The site on Protein C10 from Bemisia tabaci posed a problem of mixed chemistry. Its helices and an adjoining loop presented methionine, leucine and phenylalanine side chains among lysines, arginines and a glutamine, so a binder had to cover nonpolar surface while accommodating charged and polar neighbours.

Target sequence: MGDSSTFDVETAKAALMDILEAFEKHEQAPKLEQAKKNCGNDMLKTMQYVFPILVQIQMDVIKKYGFSDDRKGIVQFTQEIKVLEQEDETIMNLHGQIRSYFMPPINITNEALL

Starting nanobody: QVQLVETGGGSVQAGDSLTLSCAASERNFSTVFMGWYRQVPGKEREPVAALIVELGLANYADSVEGRFTISRDNAKNTMYLRMSSLKPEDTAVYYCAALLEDRSGTMSRYWGQGTQVTVSS

Predicted complex (target, then binder):
Amino acid sequence: MGDSSTFDVETAKAALMDILEAFEKHEQAPKLEQAKKNCGNDMLKTMQYVFPILVQIQMDVIKKYGFSDDRKGIVQFTQEIKVLEQEDETIMNLHGQIRSYFMPPINITNEALL
Amino acid sequence: QVQLVETGGGSVQAGDSLTLSCAASERNFSTVFMGWYRQVPGKEREPVAALIVELGLANYADSVEGRFTISRDNAKNTMYLRMSSLKPEDTAVYYCAALLEDRSGTMSRYWGQGTQVTVSS
């Protein structure tokens, strides 16, 4: 119970879904797609070339939910999601999907193929 | 210039624990991302654990989830990989890697030299 009561589980789900949609529909989505192709499953390259684009898209989305549209806002947003995902499996799943853009599945071959 | 130095490797028995350390030789950089990779002879280097420093987000390979923990000591600018419940399959050369940002905003990728971890049954 605190000042963050207005960013509840349902609002967080909406924000996370908006972020995932924006990764495909934002004006920078073509740049994002090209960078992902260039980096493949290389985590270091992904952090160097993909991460800045993902952060910019996220900043544009989260400002609609009351966060500042800068690095501080992304950090605060992420911390609130980390708290909520401990108690809600849908938030955990959505956040995991967002994380897969920054940190491709480390054992990419372990899903269906291992 | 910047060098990443791994320490803490060695030989242990299955079920043991071991902690690897990774330190950067230079302090004029901001660490954006840190990770651990491993390589078994004859195979490509594979990621094991990763940390996005600013966001505090960690991720792990499924094969080590629940057994390995990546962490960072901000005061020492040192990254750690705590490995518990070690298995013979964890035998590999372990490398740390980092994405560092200099004062001009330029990001560069760095690899350590590797440290051997051997787990006997």

Numbering runs sequentially along each chain, not by an antibody scheme. Nothing was measured experimentally: all structures and outcomes were computed. Each variant was built on, and compared with, the best design so far, called the reference.

## Variant 1: positions 99 and 107

L99I + M107L, both in CDR3, was favored by the calculation and became the reference. Ile99 retained contact with the target's Met47 and Gln48 and added Leu44. Leu107 kept the backbone hydrogen bond to Gln48 and also reached the target's Pro52. Wider nonpolar coverage plausibly helped, although neither change was tested alone.

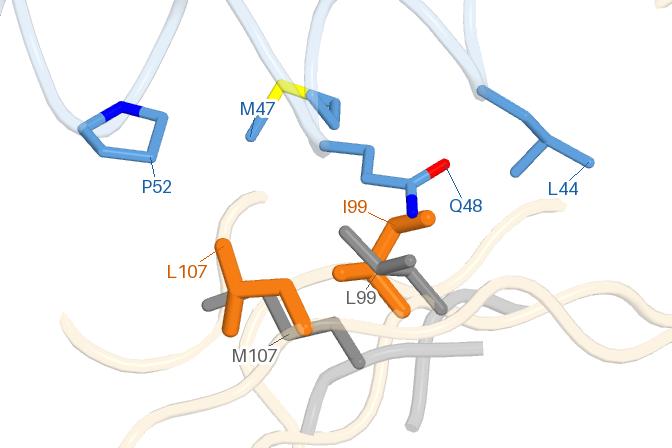
L99I + M107L near target Leu44, Met47, Gln48 and Pro52, with old side chains gray, new ones orange and target residues blue. Each close-up shows one of several predicted models, with close polar atoms joined by dashes; the text counts only contacts that most of the models share.

## Variant 2: positions 107 and 108

By the model, L107T + S108Y was far less likely to bind. The smaller, polar Thr107 gained a hydrogen bond to the target's Gln48 but lost Pro52, while Tyr108, like the serine, only grazed Gln48. The binder also shifted, moving its Phe33 off the target's Met43 and Leu44.

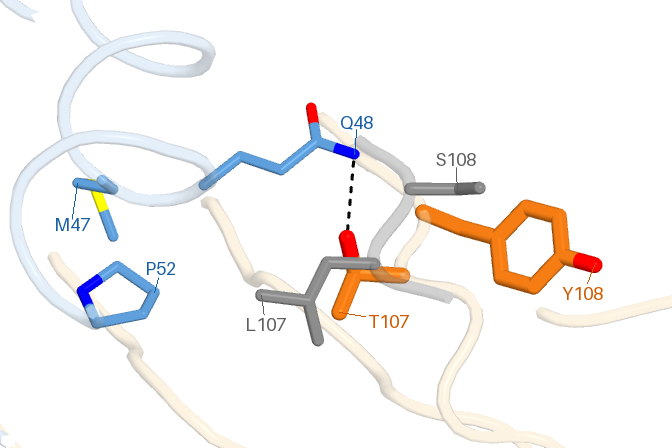
L107T + S108Y beside target Met47, Gln48 and Pro52.

## Variant 3: positions 32 and 107

V32I + L107E was strongly disfavored by the calculation, which could not place the binder reliably. Val32 in CDR1 had touched the target's Phe51, and Leu107 its Gln48 and Pro52. A charge beside the nonpolar proline may have been costly, as may extra bulk at 32.

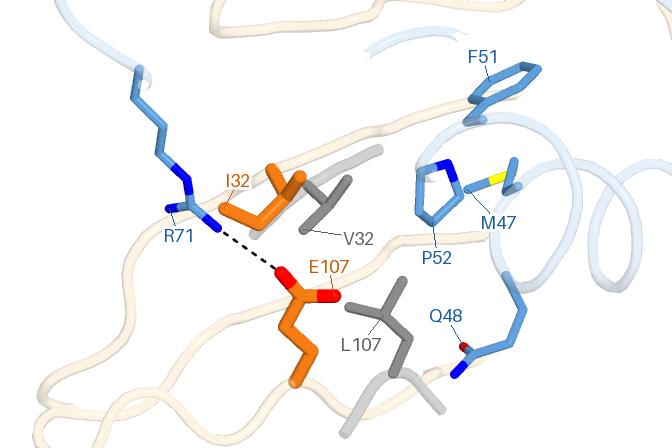
V32I + L107E with target Gln48, Phe51 and Pro52.

## Variant 4: positions 32 and 107

V32L + L107M was predicted to bind much more weakly. Leu32 lost the valine's contact with the target's Phe51, and the restored Met107 kept only its backbone hydrogen bond to Gln48. Both residues remained hydrophobic, suggesting that shape mattered too.

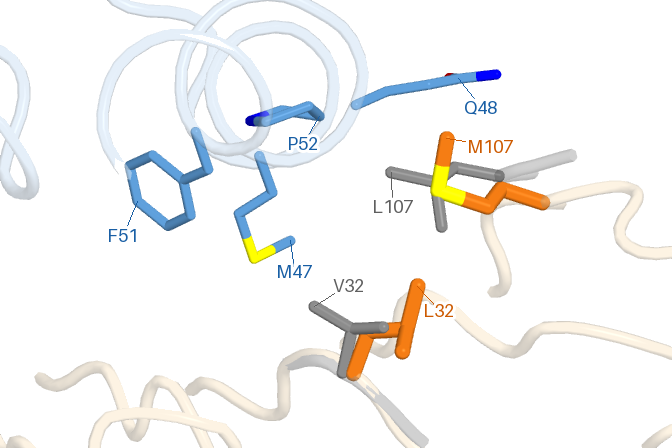
V32L + L107M near target Gln48, Phe51 and Pro52.

## Variant 5: positions 98 and 108

The calculation strongly disfavored A98F + S108I, and no dependable complex emerged. These CDR3 positions had only brushed the target's Leu44 and Gln48, so lost contacts explained little. Larger side chains may have disturbed the loop itself.

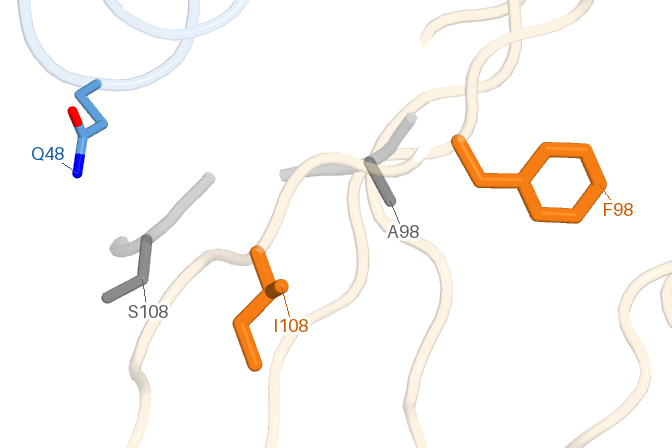
A98F + S108I with target Gln48.

## Variant 6: positions 52 and 108

With I52V + S108F, the binder was far less likely to bind, by the model, and its placement was uncertain. Ile52 in CDR2 had nestled among the target's Met47, Phe51, Phe102 and Met103. Valine, a carbon shorter, may have underfilled this cluster, though enlarging the peripheral Ser108 could also have been responsible.

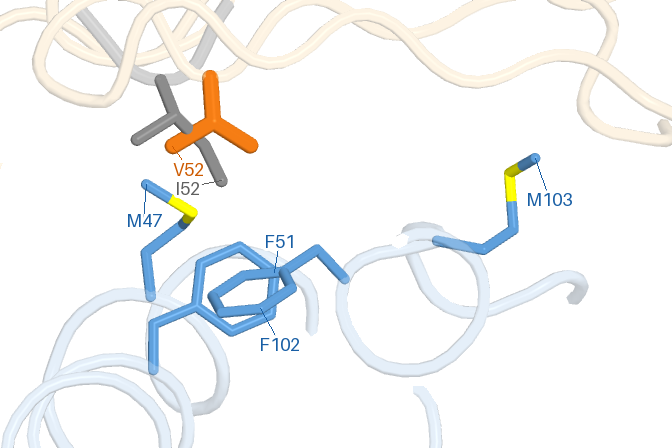
I52V among target Met47, Phe51, Phe102 and Met103.

## Variant 7: positions 29 and 34

F29L + M34V was predicted to bind more tightly and was carried forward. Neither CDR1 position made lasting contact with the target, before or after. The contacts therefore left the gain unexplained, although an indirect effect on loop shape was possible.

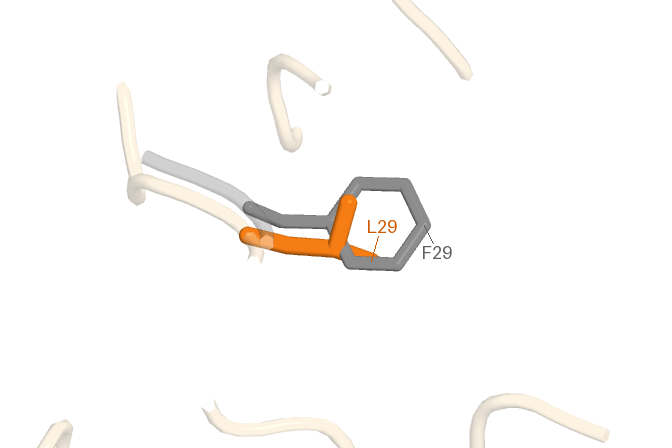
F29L, with no target residue close enough to be drawn.

## Variant 8: positions 97 and 99

A97V + I99F was heavily disfavored by the calculation. Both CDR3 positions still met the target's Leu44, and Phe99 added Met47 and Gln48. However, the binder shifted, separating its Tyr37 from the target's Met43 and its Ile52 from Phe51. Added bulk may have pushed it off these other contacts.

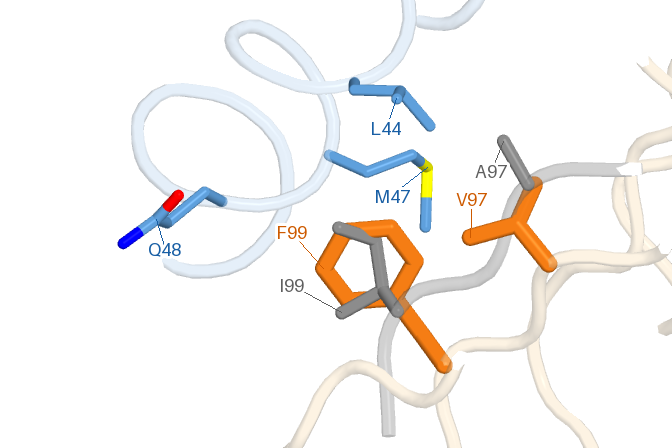
A97V + I99F against target Leu44, Met47 and Gln48.

## Variant 9: positions 55 and 101

Much weaker binding was predicted for L55F + E101Y, with no trustworthy arrangement of the chains. Leu55 in CDR2 had lain against the target's Phe51, Ile74, Val75 and Phe102, where a rigid ring may have fitted poorly. Tyrosine also removed the charge with which Glu101 in CDR3 had formed a salt bridge to the target's Arg71.

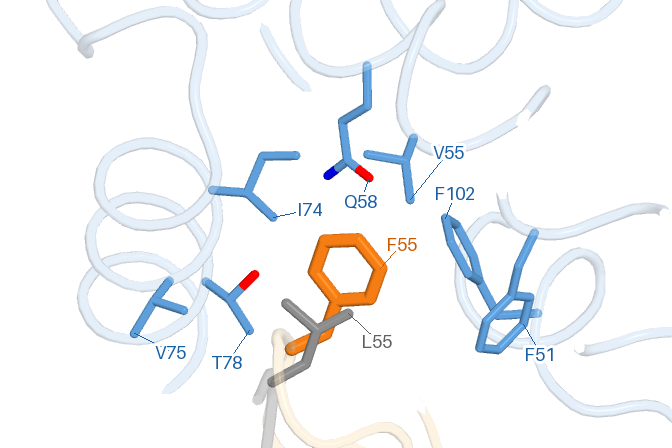
L55F near target Phe51, Ile74, Val75 and Phe102.

## Variant 10: positions 33 and 56

F33M + G56K was less likely to bind, by the model. Met33 in CDR1 touched the target's Met43, Leu44 and Met47, as phenylalanine had, and Lys56 in CDR2 preserved the backbone hydrogen bond to the target's Lys82. The unchanged contacts gave no explanation; losing a rigid ring or placing a lysine near Lys82 might have contributed.

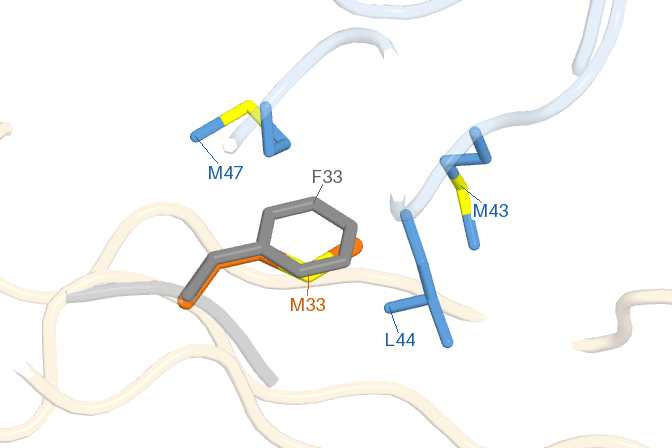
F33M against target Met43, Leu44 and Met47.

## Variant 11: positions 33 and 55

The calculation strongly disfavored F33Q + L55Y and left the binder's position unresolved. Phe33 had covered the target's Met43, Leu44 and Met47, and Leu55 the patch around Ile74. Both replacements brought polar groups to nonpolar surfaces, where shedding water would probably have gone uncompensated.

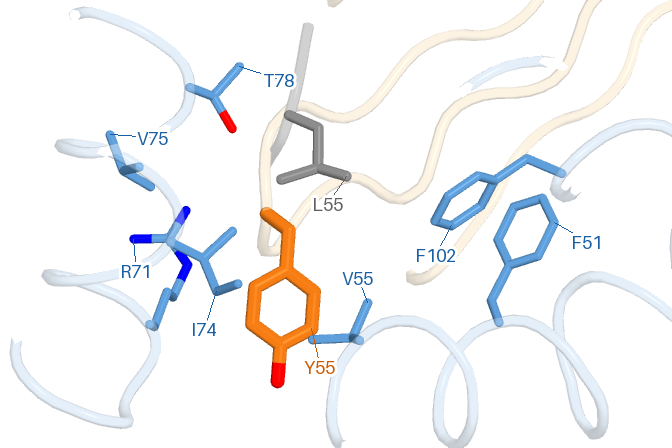
L55Y near target Phe51, Ile74, Val75 and Phe102.

## Variant 12: positions 97 and 107

A97V + L107T was predicted to bind far more weakly. Val97 stayed against the target's Leu44, while Thr107 held Gln48 only through the backbone hydrogen bond, without leucine's close packing. CDR2 also lost contact with the target's Val75 and Thr78. Each change had appeared in an earlier disfavored pair, but never alone.

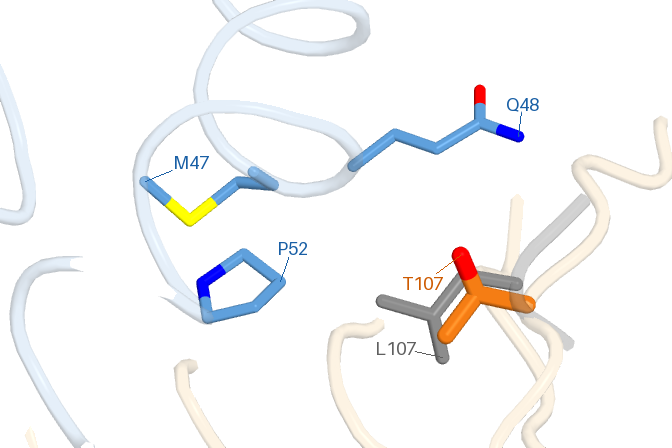
L107T beside target Met47, Gln48 and Pro52.

## Variant 13: positions 57 and 58

L57I + A58I, in CDR2, was more likely to bind, by the model, and became the reference. Ile57 stayed against the target's Arg99 but exchanged Thr78 and Lys82 for the more hydrophobic Phe102 and Met103. Ile58 lost alanine's backbone hydrogen bond to Arg99 and made no persistent contact.

Nearby, the binder's Leu55 left the target's Ile74 and Val75 and took over the backbone hydrogen bond to Lys82 from Gly56. The binder's Ala50 gained contact with Met103, and its Asn59 a hydrogen bond to that residue's backbone. This resettling around Met103 may have outweighed the losses.

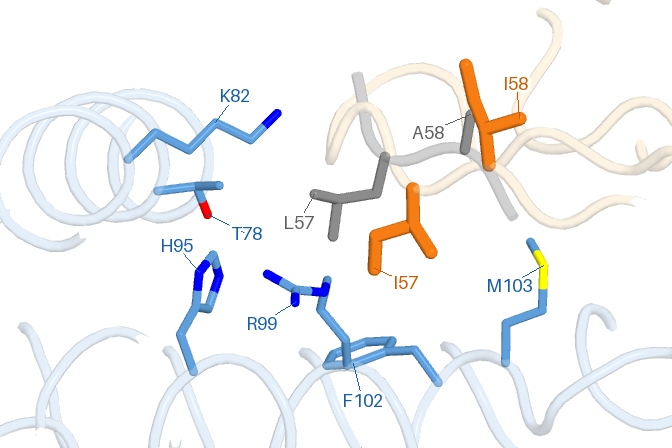
L57I + A58I near target Thr78, Lys82, Arg99, Phe102 and Met103.

## Variant 14: positions 59 and 107

By the model, N59E + L107A was much less likely to bind. Glu59 in CDR2 gained a salt bridge to the target's Arg99 but lost the hydrogen bonds to the backbone of Met103 and Pro104, consistent with a carboxylate being unable to donate them as an amide can. Ala107 kept its backbone bond to the target's Gln48 but no longer rested against Gln48 or Pro52.

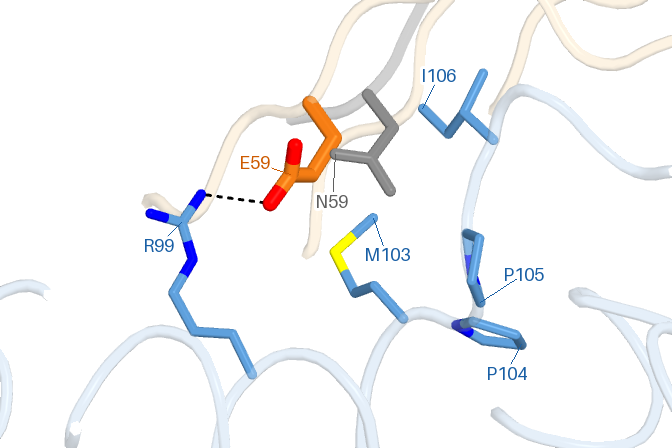
N59E beside target Arg99, Met103, Pro104 and Ile106.

## Variant 15: positions 55 and 107

L55Q + L107F was disfavored by the calculation. Gln55 still touched the target's Phe102 but lost the backbone hydrogen bond to Lys82. Phe107 kept leucine's contacts and added the target's Phe51. That gain apparently did not offset the losses, which included the bond from the binder's Asn59 to the target's Met103.

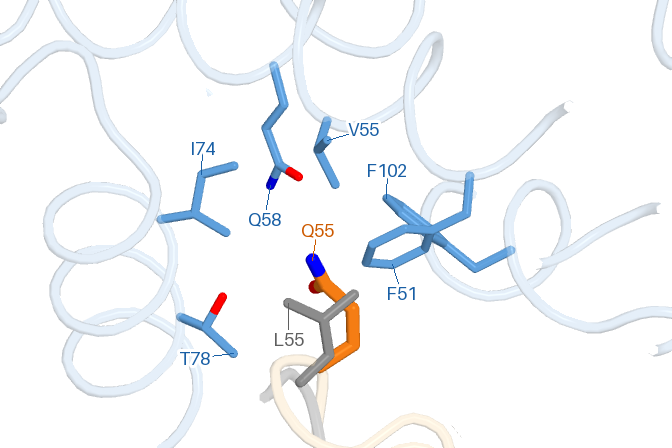
L55Q near target Phe51, Ile74, Thr78 and Phe102.

## Variant 16: positions 33 and 109

F33V + R109S was predicted to bind much more weakly, and no reliable complex was found. Phe33 had spanned the target's Met43, Leu44, Met47 and Met103. Arg109 in CDR3 had lain along the target's Leu44 and Lys45 and hydrogen-bonded to Gln48. Shortening both probably sacrificed more than was gained by removing a positive charge near Lys45.

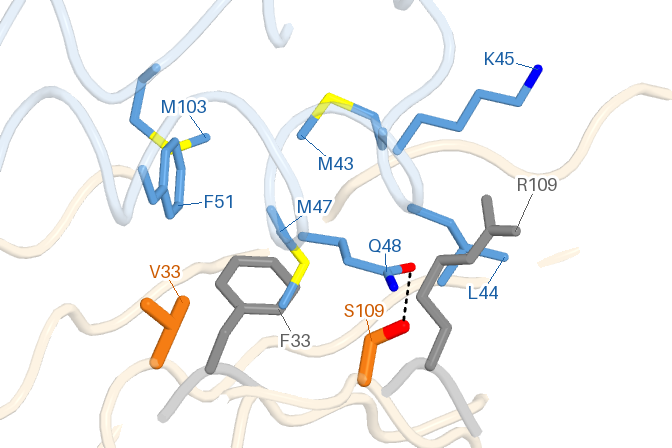
F33V + R109S with target Met43, Leu44, Lys45, Met47, Gln48 and Met103.

## The resulting interface

Variant 13 was the best design overall, carrying F29L + M34V + L57I + A58I + L99I + M107L. It was far more likely to bind than the starting nanobody, by the model, and its interface was predicted with confidence.

Final sequence: QVQLVETGGGSVQAGDSLTLSCAASERNLSTVFVGWYRQVPGKEREPVAALIVELGIINYADSVEGRFTISRDNAKNTMYLRMSSLKPEDTAVYYCAAILEDRSGTLSRYWGQGTQVTVSS

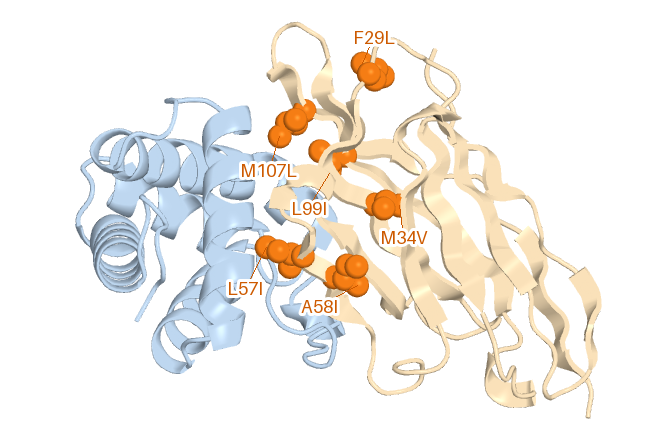
The final complex, with the target pale blue, the binder pale orange and side chains differing from the start as orange spheres.

Because changes came in pairs, preferences at single positions remained inferences. The predictions favored hydrophobic side chains of fitting size over the target's Met43, Leu44, Met47, Phe51, Phe102 and Met103: an aromatic Phe33, aliphatic Val32, Ile52, Leu55, Ile57 and Ile99, and a small Ala97, supported by framework Tyr37, Pro47 and Trp111. The binder's Leu107 suited the target's Gln48 and Pro52.

Around this core, the favored design paired Glu54 and Glu101 with the target's Arg71, Asn59 with the backbone of Met103 and Pro104, Asp62 with the target's Asn107, and Arg109 with Gln48. The calculation disfavored pairs that put polar groups at binder positions 33, 55 or 107, shortened 33, 52 or 109, or added bulk at 32, 55, 97, 98 or 108, and a new salt bridge or extra contact did not by itself guarantee a better prediction.